Q: What is the target, and where does the binder sit?

A: The target is a DUF1904 domain-containing protein from candidate-phyla bacteria, possibly just one domain of it. A nanobody is modelled against a mostly helical site, where aromatic side chains lie among lysines and glutamates. All structures and changes in binding here are computational predictions, not measurements.

Q: The target sequence is: MPTVNLYFVQQKNSKELQFFVPKLKEFLAEKLTCGDVKLTTKEISVRFIQVSGGEMIGRVELEITAHSFSERVQKQDEICREVMAYIKENLPSVGDVKVWLKLCELGHSW

The starting nanobody is: DVQLQASGGGSVQAGGSLRLSCVASQNLDKFPTLGWYRQVPGSQRERVALILDEFAHYAGSVEGRFTISRDNAKNSIYLQMNNLKPEDSAVYYCRAYYLTPYWGQGTQVTVSS

Backbone model:
């Protein structure tokens, strides 16, 4: 069950970003599906985190945490590049985007 | 899969207007973004306008002159191009993006000085 922390400083078009969330979930469900069982958008959590201080390397930074399947590990950098490209192609207002994919053992209550 | 058919290109004098249309083979509601791109031979295809829901974005060189719109009832995307300049001459492609981009075949716009 993937989770996404989306870090940003100040954003002028927060409604645009909110509108994009379901589209991002659809893309992530496609890119993180392993084998014959399709990951659904209901299994993906996305949170916006406004940063009040510090120095980021991108205008928007995504931290994606997901269960470590071998198929995901083999494609981890490719998935990051594809997610970054998808956001840049569909949300030009966000500017520079950086993506991390953290693959680990995950438990979940459902 | 969606098929896109672009039309409305042609020749026009500088300062003139054209309206490009792009008709989709299916409903456009599922596509996050719809857009218009243009390409001059020997160059990369460049974004001209993009629309995400009600939020439109334009290349700086066309801002204030071009307007993108959509009509979901007609499965169509439009580009109103006003005050055209010779540097606007290109092949214009419509794009619909759902997980991957889908492109129209393009329509030629030629602006003479």
């Amino acid at each position: 069950m993937p989770t996404v922390n989306l870090y940003f400083v100040q954003q002028k078009n927060s409604k645009e970003l909110q509108f994009f969330v379901p589209k991002l979930k659809e893309f992530l469900a496609e890119k993180l599906t392993c084998g014959d069982v399709k990951l659904t958008t209901k299994e993906i959590s996305v949170r916006f985190i406004q940063v009040s201080g510090g120095e980021m390397i991108g205008r928007v930074e995504l931290e994606i945490t997901a269960h470590s399947f071998s198929e995901r590990v083999q494609k981890q950098d490719e998935i990051c590049r594809e997610v970054m490209a998808y956001i840049k192609e569909n949300l030009p207002s966000v500017g520079d985007v950086k993506v991390w994919l953290k693959l680990c053992e995950l438990g979940h209550s459902w | 899969d969606v098929q896109l058919q672009a039309s409305g290109g042609g020749s026009v004098q500088a300062g003139g207007s054209l309206r490009l249309s792009c008709v989709a083979s299916q409903n456009l509601d599922k596509f996050p973004t719809l857009g218009w791109y243009r390409q001059v031979p020997g160059s990369q295809r460049e974004r001209v306008a993009l629309i995400l829901d009600e939020f439109a974005h334009y290349a700086g060189s066309v801002e204030g002159r071009f307007t993108i719109s959509r009509d979901n009832a007609k499965n169509s995307i439009y580009l109103q191009m006003n005050n055209l300049k010779p540097e606007d001459s290109a092949v214009y492609y419509c794009r619909a993006y759902y997980l991957t981009p889908y492109w129209g075949q393009g329509t030629q716009v030629t602006v003479s000085s």

How do they meet?

A: In the nanobody's CDR1, Pro32 touches target Lys23 and Thr33 hydrogen-bonds to target Asn90. CDR2 covers target Lys15, Glu16, Phe19, Phe20, Leu91 and Pro92, while CDR3 reaches target Phe27, Tyr86, Glu89 and Asn90. This design is the first incumbent, the best so far, on which mutants are built and against which they are compared.

Q: What does F55N+Y98F+L99V do to the nanobody?

A: Predicted affinity is much lower. In the incumbent, Phe55 rests on target Lys15 and Glu16, Tyr98 grazes target Glu26, and Leu99 meets target Phe27. Shrinking positions 55 and 99 may weaken both loops' packing, but the mutant has no reliable pose to inspect.

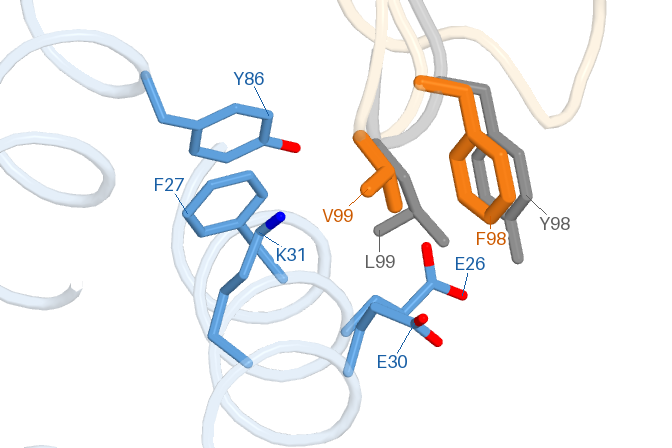
L99V and Y98F overlaid on the incumbent's pose, with old side chains gray, new ones orange, and target residues including Glu26 and Phe27 blue. Throughout, dashed lines are the polar contacts of just the one model drawn; the description keeps to bonds found in a majority of the models.

Q: And L52F+D53E+F55L, all in CDR2?

A: This mutant is predicted to bind far more weakly. Binder Leu52 normally nestles against target Glu16, Phe19, Phe20 and Leu91, with binder Asp53 also on Phe19. A rigid ring may not fit there, though the new contacts are uncertain.

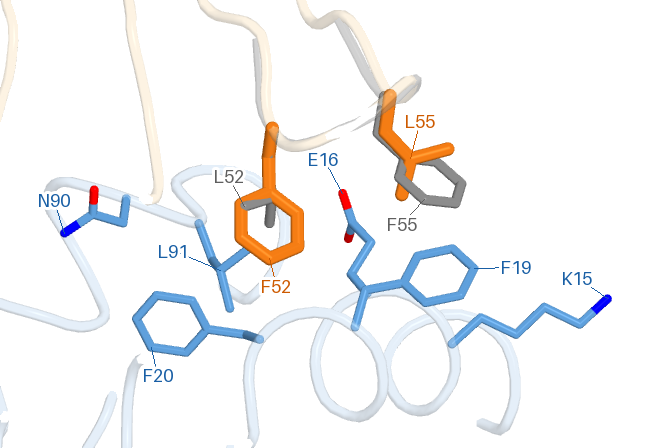
L52F and F55L beside target Lys15, Glu16, Phe19 and Phe20.

Q: How does P32I+L52Y+F55H fare?

A: It badly underperforms in silico and cannot be placed with confidence. The binder's contact with target Lys23 is altered together with both hydrophobic residues over target Glu16, so no single mutation can be blamed.

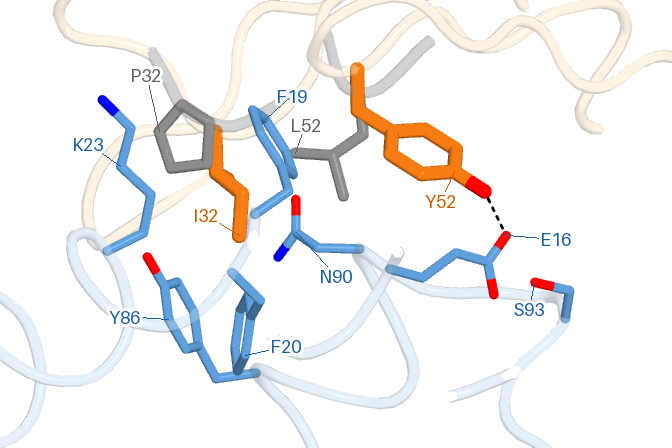
L52Y and P32I with target Phe19, Phe20 and Lys23.

Q: What about T33L+F55Y+Y97L?

A: Predicted binding is sharply reduced. No dependable pose emerges, but leucine lacks the hydroxyl that binder Thr33 offers target Asn90, and the flat ring that binder Tyr97 lays against target Tyr86, Glu89 and Asn90.

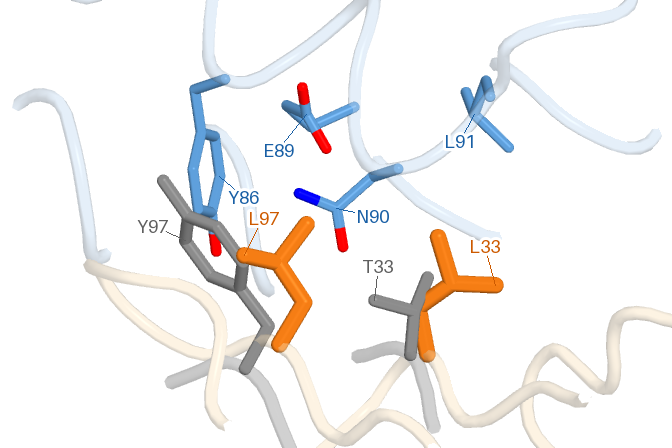
Y97L and T33L near target Tyr86, Glu89 and Asn90.

Q: And T33Y+L52W+H57Q?

A: These are expected to hurt greatly. The incumbent's His57, in CDR2, hydrogen-bonds to target Glu16 and leans on target Pro92. Replacing it while adding two large rings plausibly spoils the fit, although the resulting arrangement is unclear.

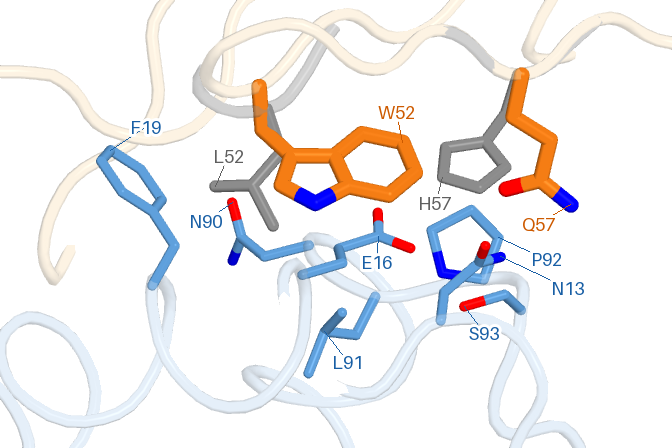
L52W and H57Q overlaid on the incumbent's pose, near target Glu16, Phe19 and Pro92.

Q: What happens with D53V+Y97T+L99V?

A: Predicted affinity is far lower, with no trustworthy pose. Short, branched side chains in CDR3 may fail to reach target Tyr86 and Phe27 as the originals do.

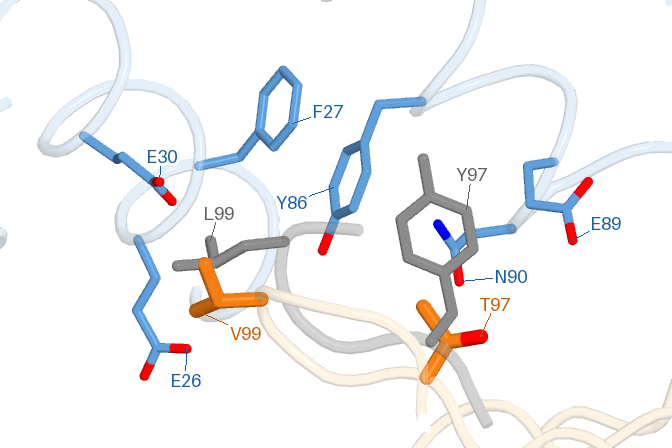
L99V and Y97T with target Phe27, Tyr86 and Glu89.

Q: What of L52Y+D53M?

A: The pair is predicted to bind much more weakly. Both original residues touch target Phe19 and both replacements are larger, so crowding is possible, though no firm structure confirms it.

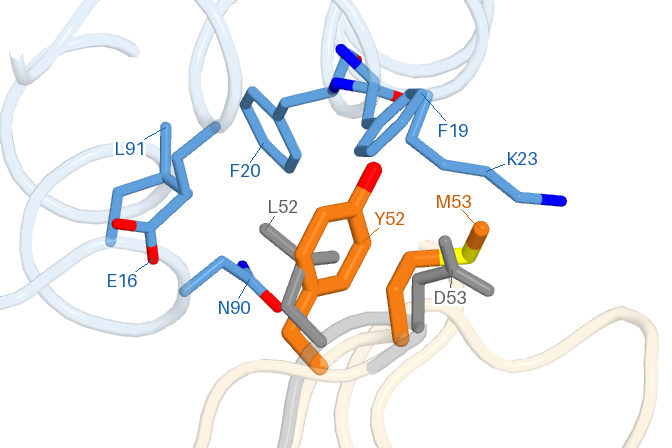
L52Y and D53M beside target Phe19, Phe20 and Lys23.

Q: And F55S+L99F?

A: Predicted binding is greatly reduced, and the placement is uncertain. Serine gives up the ring lying against target Lys15 and Glu16, and an aromatic in place of the leucine facing target Phe27 does not rescue the mutant.

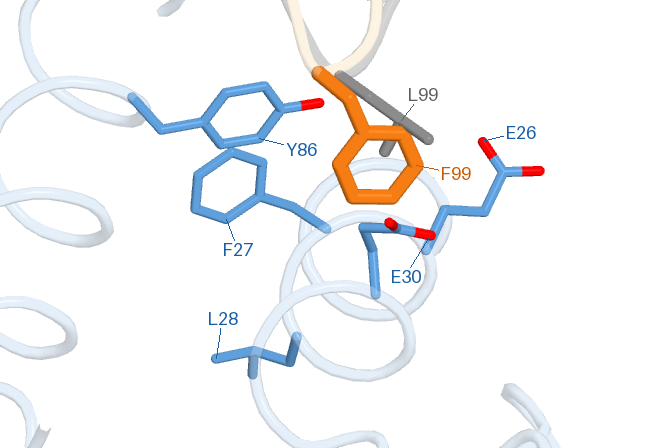
L99F overlaid on the incumbent's pose, near target Glu26, Phe27 and Glu30.

Q: How about F55N+H57R?

A: It underperforms in silico by a wide margin. Both original residues contact target Glu16. Arginine could in principle pair with that glutamate, but no convincing pose supports the idea.

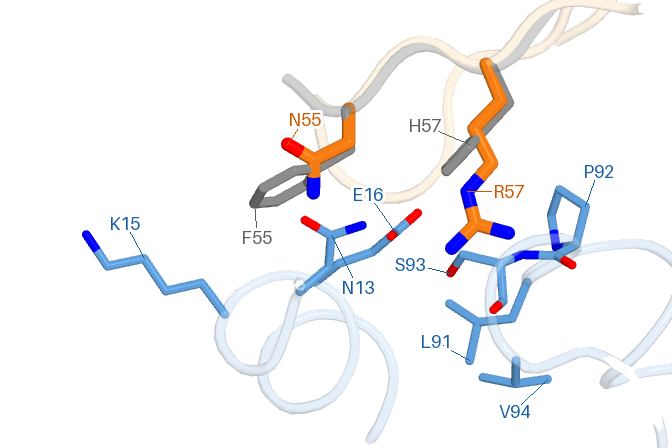
H57R and F55N overlaid on the incumbent's pose, near target Lys15, Glu16 and Pro92.

Q: What does P32D+L99V do?

A: Predicted affinity is lower. Binder Asp32 keeps the contact with target Lys23 and adds a hydrogen bond to target Tyr86, but sits near the like charge of target Glu26. Binder Val99 has no steady contact, where leucine reaches target Phe27. Elsewhere, binder Leu52 gains target Lys23 but loses Leu91, and binder Tyr97 loses its packing against target Glu89. Repulsion and lost packing probably outweigh the new bond.

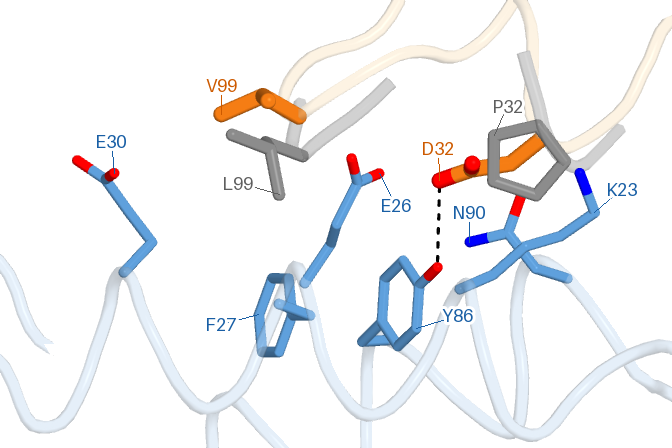
P32D and L99V with target Lys23, Glu26, Phe27 and Tyr86.

Q: And R95A+L99H?

A: This is expected to hurt severely. The incumbent's Arg95, in CDR3, forms a salt bridge with target Glu89 and hydrogen-bonds to its backbone. An alanine side chain can do neither, and histidine brings polarity toward target Phe27. The new interface is unresolved.

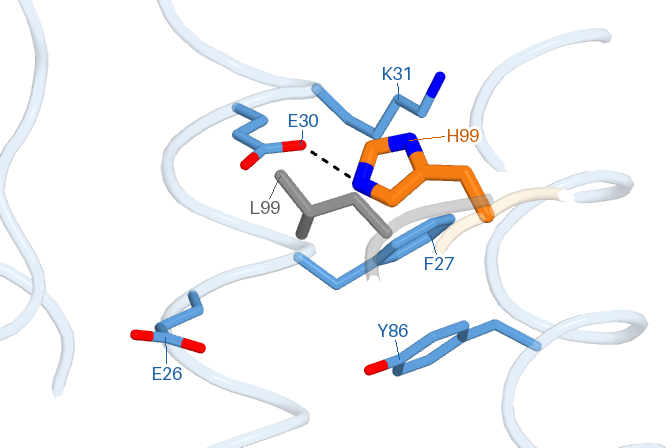
L99H beside target Glu26, Phe27 and Glu30.

Q: What about F55V+Y97E+Y98H?

A: Predicted binding is much reduced, without a credible pose. Two packing rings disappear, and a glutamate at binder position 97 might repel target Glu89.

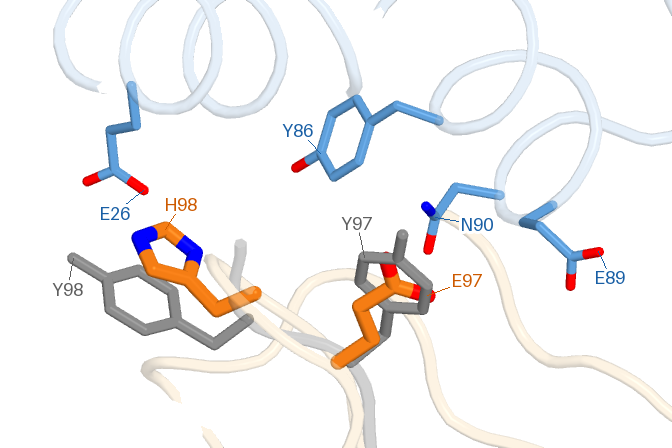
Y97E and Y98H overlaid on the incumbent's pose, near target Glu26, Tyr86 and Glu89.

Q: How does H57Y+R95K+L99G compare?

A: It is predicted to bind far more weakly, and its contacts cannot be assigned. Lysine keeps the charge facing target Glu89 but not arginine's hydrogen-bonding geometry. Tyrosine may miss target Glu16, and glycine offers target Phe27 no side chain.

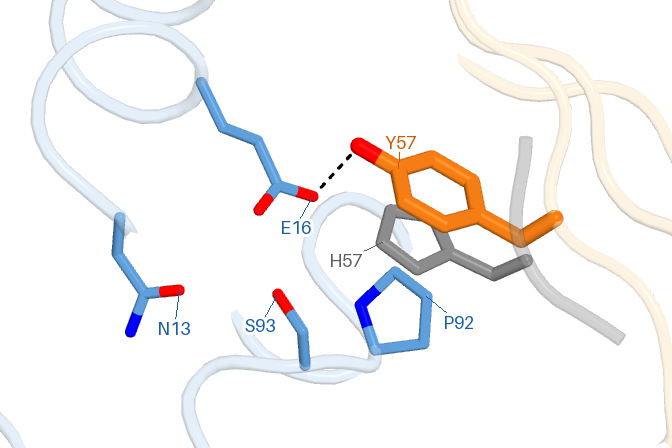
H57Y with target Glu16, Pro92 and Ser93.

Q: And L52V+Y98H?

A: Predicted affinity is much lower. Valine may be too short to reach target Phe19 and Phe20 as leucine does, but the second mutation and an unreliable pose leave that tentative.

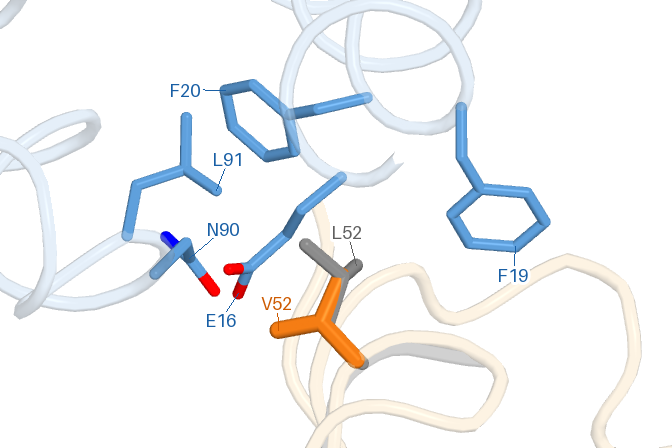
L52V near target Phe19, Phe20 and Leu91.

Q: What happens with D53E+H57K?

A: It strongly underperforms in silico, with no settled placement. The acid beside target Phe19 grows longer, and a flexible lysine may poorly replace the ring spanning target Glu16 and Pro92.

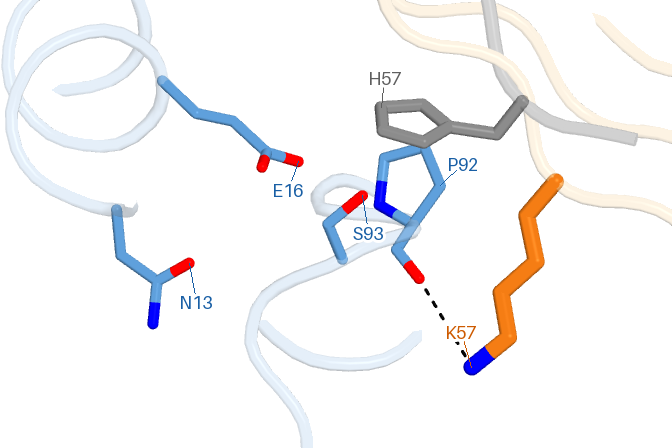
H57K beside target Glu16, Pro92 and Ser93.

Q: What about P32I+F55W+Y98T?

A: Predicted binding is improved, and this becomes the incumbent. Binder Ile32 keeps target Lys23 and adds Phe20 and Asn90. Binder Trp55 keeps target Lys15 and Glu16, and its larger ring also reaches Phe19. Binder Thr98 only brushes target Tyr86, while binder Leu52 loses target Leu91. Broader packing is a likely reason, though no mutation is isolated. P32I also occurs in a mutant that fares badly, so its companions matter.

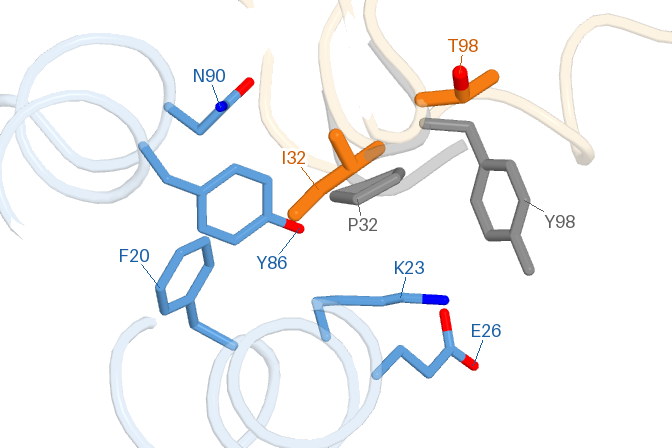
P32I and Y98T with target Phe20, Lys23, Tyr86 and Asn90.

Q: From there, what does D53E+T98F+L99Y do?

A: It is expected to hurt considerably. The incumbent's Leu99 lies against target Phe27 and Glu30, and its Asp53 against target Phe19. All three side chains grow, which may crowd the interface, but the pose is too uncertain to tell.

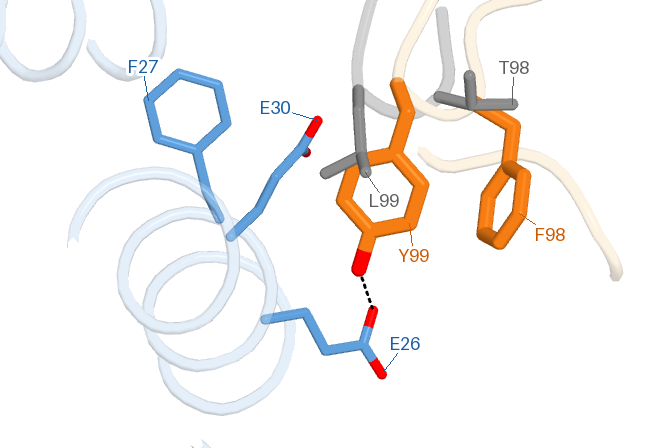
L99Y and T98F near target Glu26, Phe27 and Glu30.

Q: And I32A+L52M+T98Y?

A: This mutant is predicted to bind more tightly and takes over as incumbent, retaining Trp55. Binder Met52 covers target Glu16, Phe19 and Phe20 and regains Leu91, perhaps because a flexible, unbranched chain fits where rings and valine do not. The binder's restored Tyr98 now packs against and hydrogen-bonds to target Glu26, which binder Leu99 also reaches. Binder Ala32 gives up target Phe20 but keeps Lys23 and Asn90, and binder Asp29 gains a backbone hydrogen bond to target Lys23. The credit belongs to the combination.

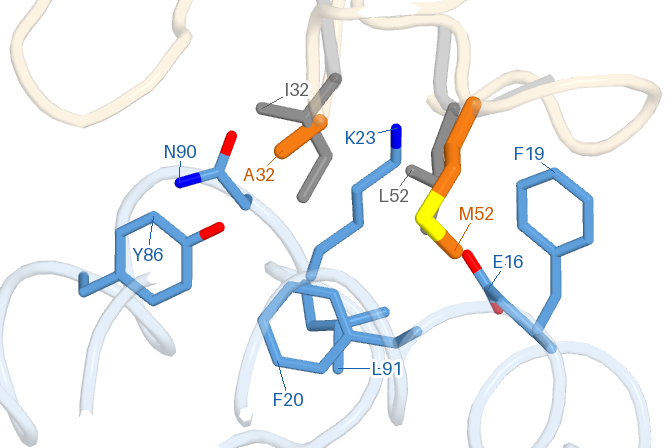
L52M and I32A with target Phe19, Phe20, Lys23 and Leu91.

Q: How does T33S+D53A fare?

A: Predicted affinity is higher, and both mutations are kept. Binder Ser33 preserves threonine's packing and hydrogen bond with target Asn90 and adds a backbone hydrogen bond to it, while binder Ala32 gains target Tyr86. Binder Ala53 still touches target Phe19, now without a charge beside the ring. Smaller side chains may let the loops settle closer, though their separate effects are unknown.

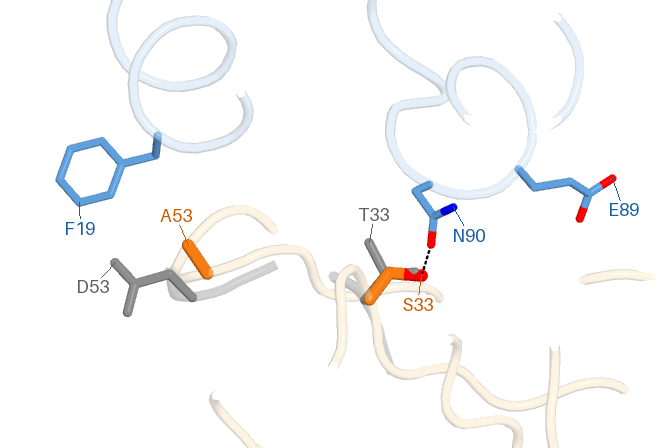
T33S and D53A beside target Phe19, Glu89 and Asn90.

Q: Which design is best overall?

A: The one carrying P32A+T33S+L52M+D53A+F55W, which far outperforms the start in silico and has a confidently predicted interface. Its sequence is: DVQLQASGGGSVQAGGSLRLSCVASQNLDKFASLGWYRQVPGSQRERVALIMAEWAHYAGSVEGRFTISRDNAKNSIYLQMNNLKPEDSAVYYCRAYYLTPYWGQGTQVTVSS

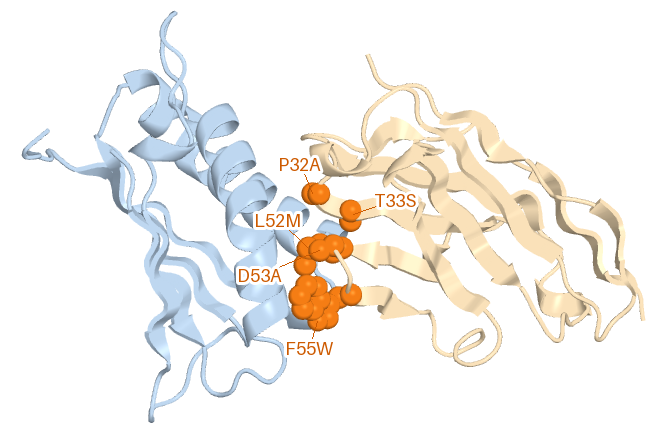
The whole final complex, with the target pale blue, the binder pale orange, and side chains that differ from the start as orange spheres.

Q: What does this target want from a binder?

A: In CDR2, the predictions favor a flexible hydrophobic Met52 against target Glu16 and Phe20, a small neutral Ala53 against target Phe19, and a broad Trp55 across target Lys15, Glu16 and Phe19. In CDR1 they favor small residues, Ala32 and Ser33, at target Asn90, with the nearby backbone hydrogen-bonding to target Lys23.

They also favor keeping the binder's His57 for target Glu16 and Pro92, its Arg95 for target Glu89, its Tyr97 for target Tyr86, Glu89 and Asn90, its Tyr98 for target Glu26, and its Leu99 for target Phe27 and Glu30. Binder Leu50 and framework Arg47 add packing against target Pro92.

The predictions disfavor mutants with rings or valine at binder position 52, bulk at 33 or 53, smaller residues or tyrosine at 55, acids at 32 or 97, or replacements at 57, 95, 97 and 99. Since every mutant combines mutations, these preferences are inferences from patterns across the designs.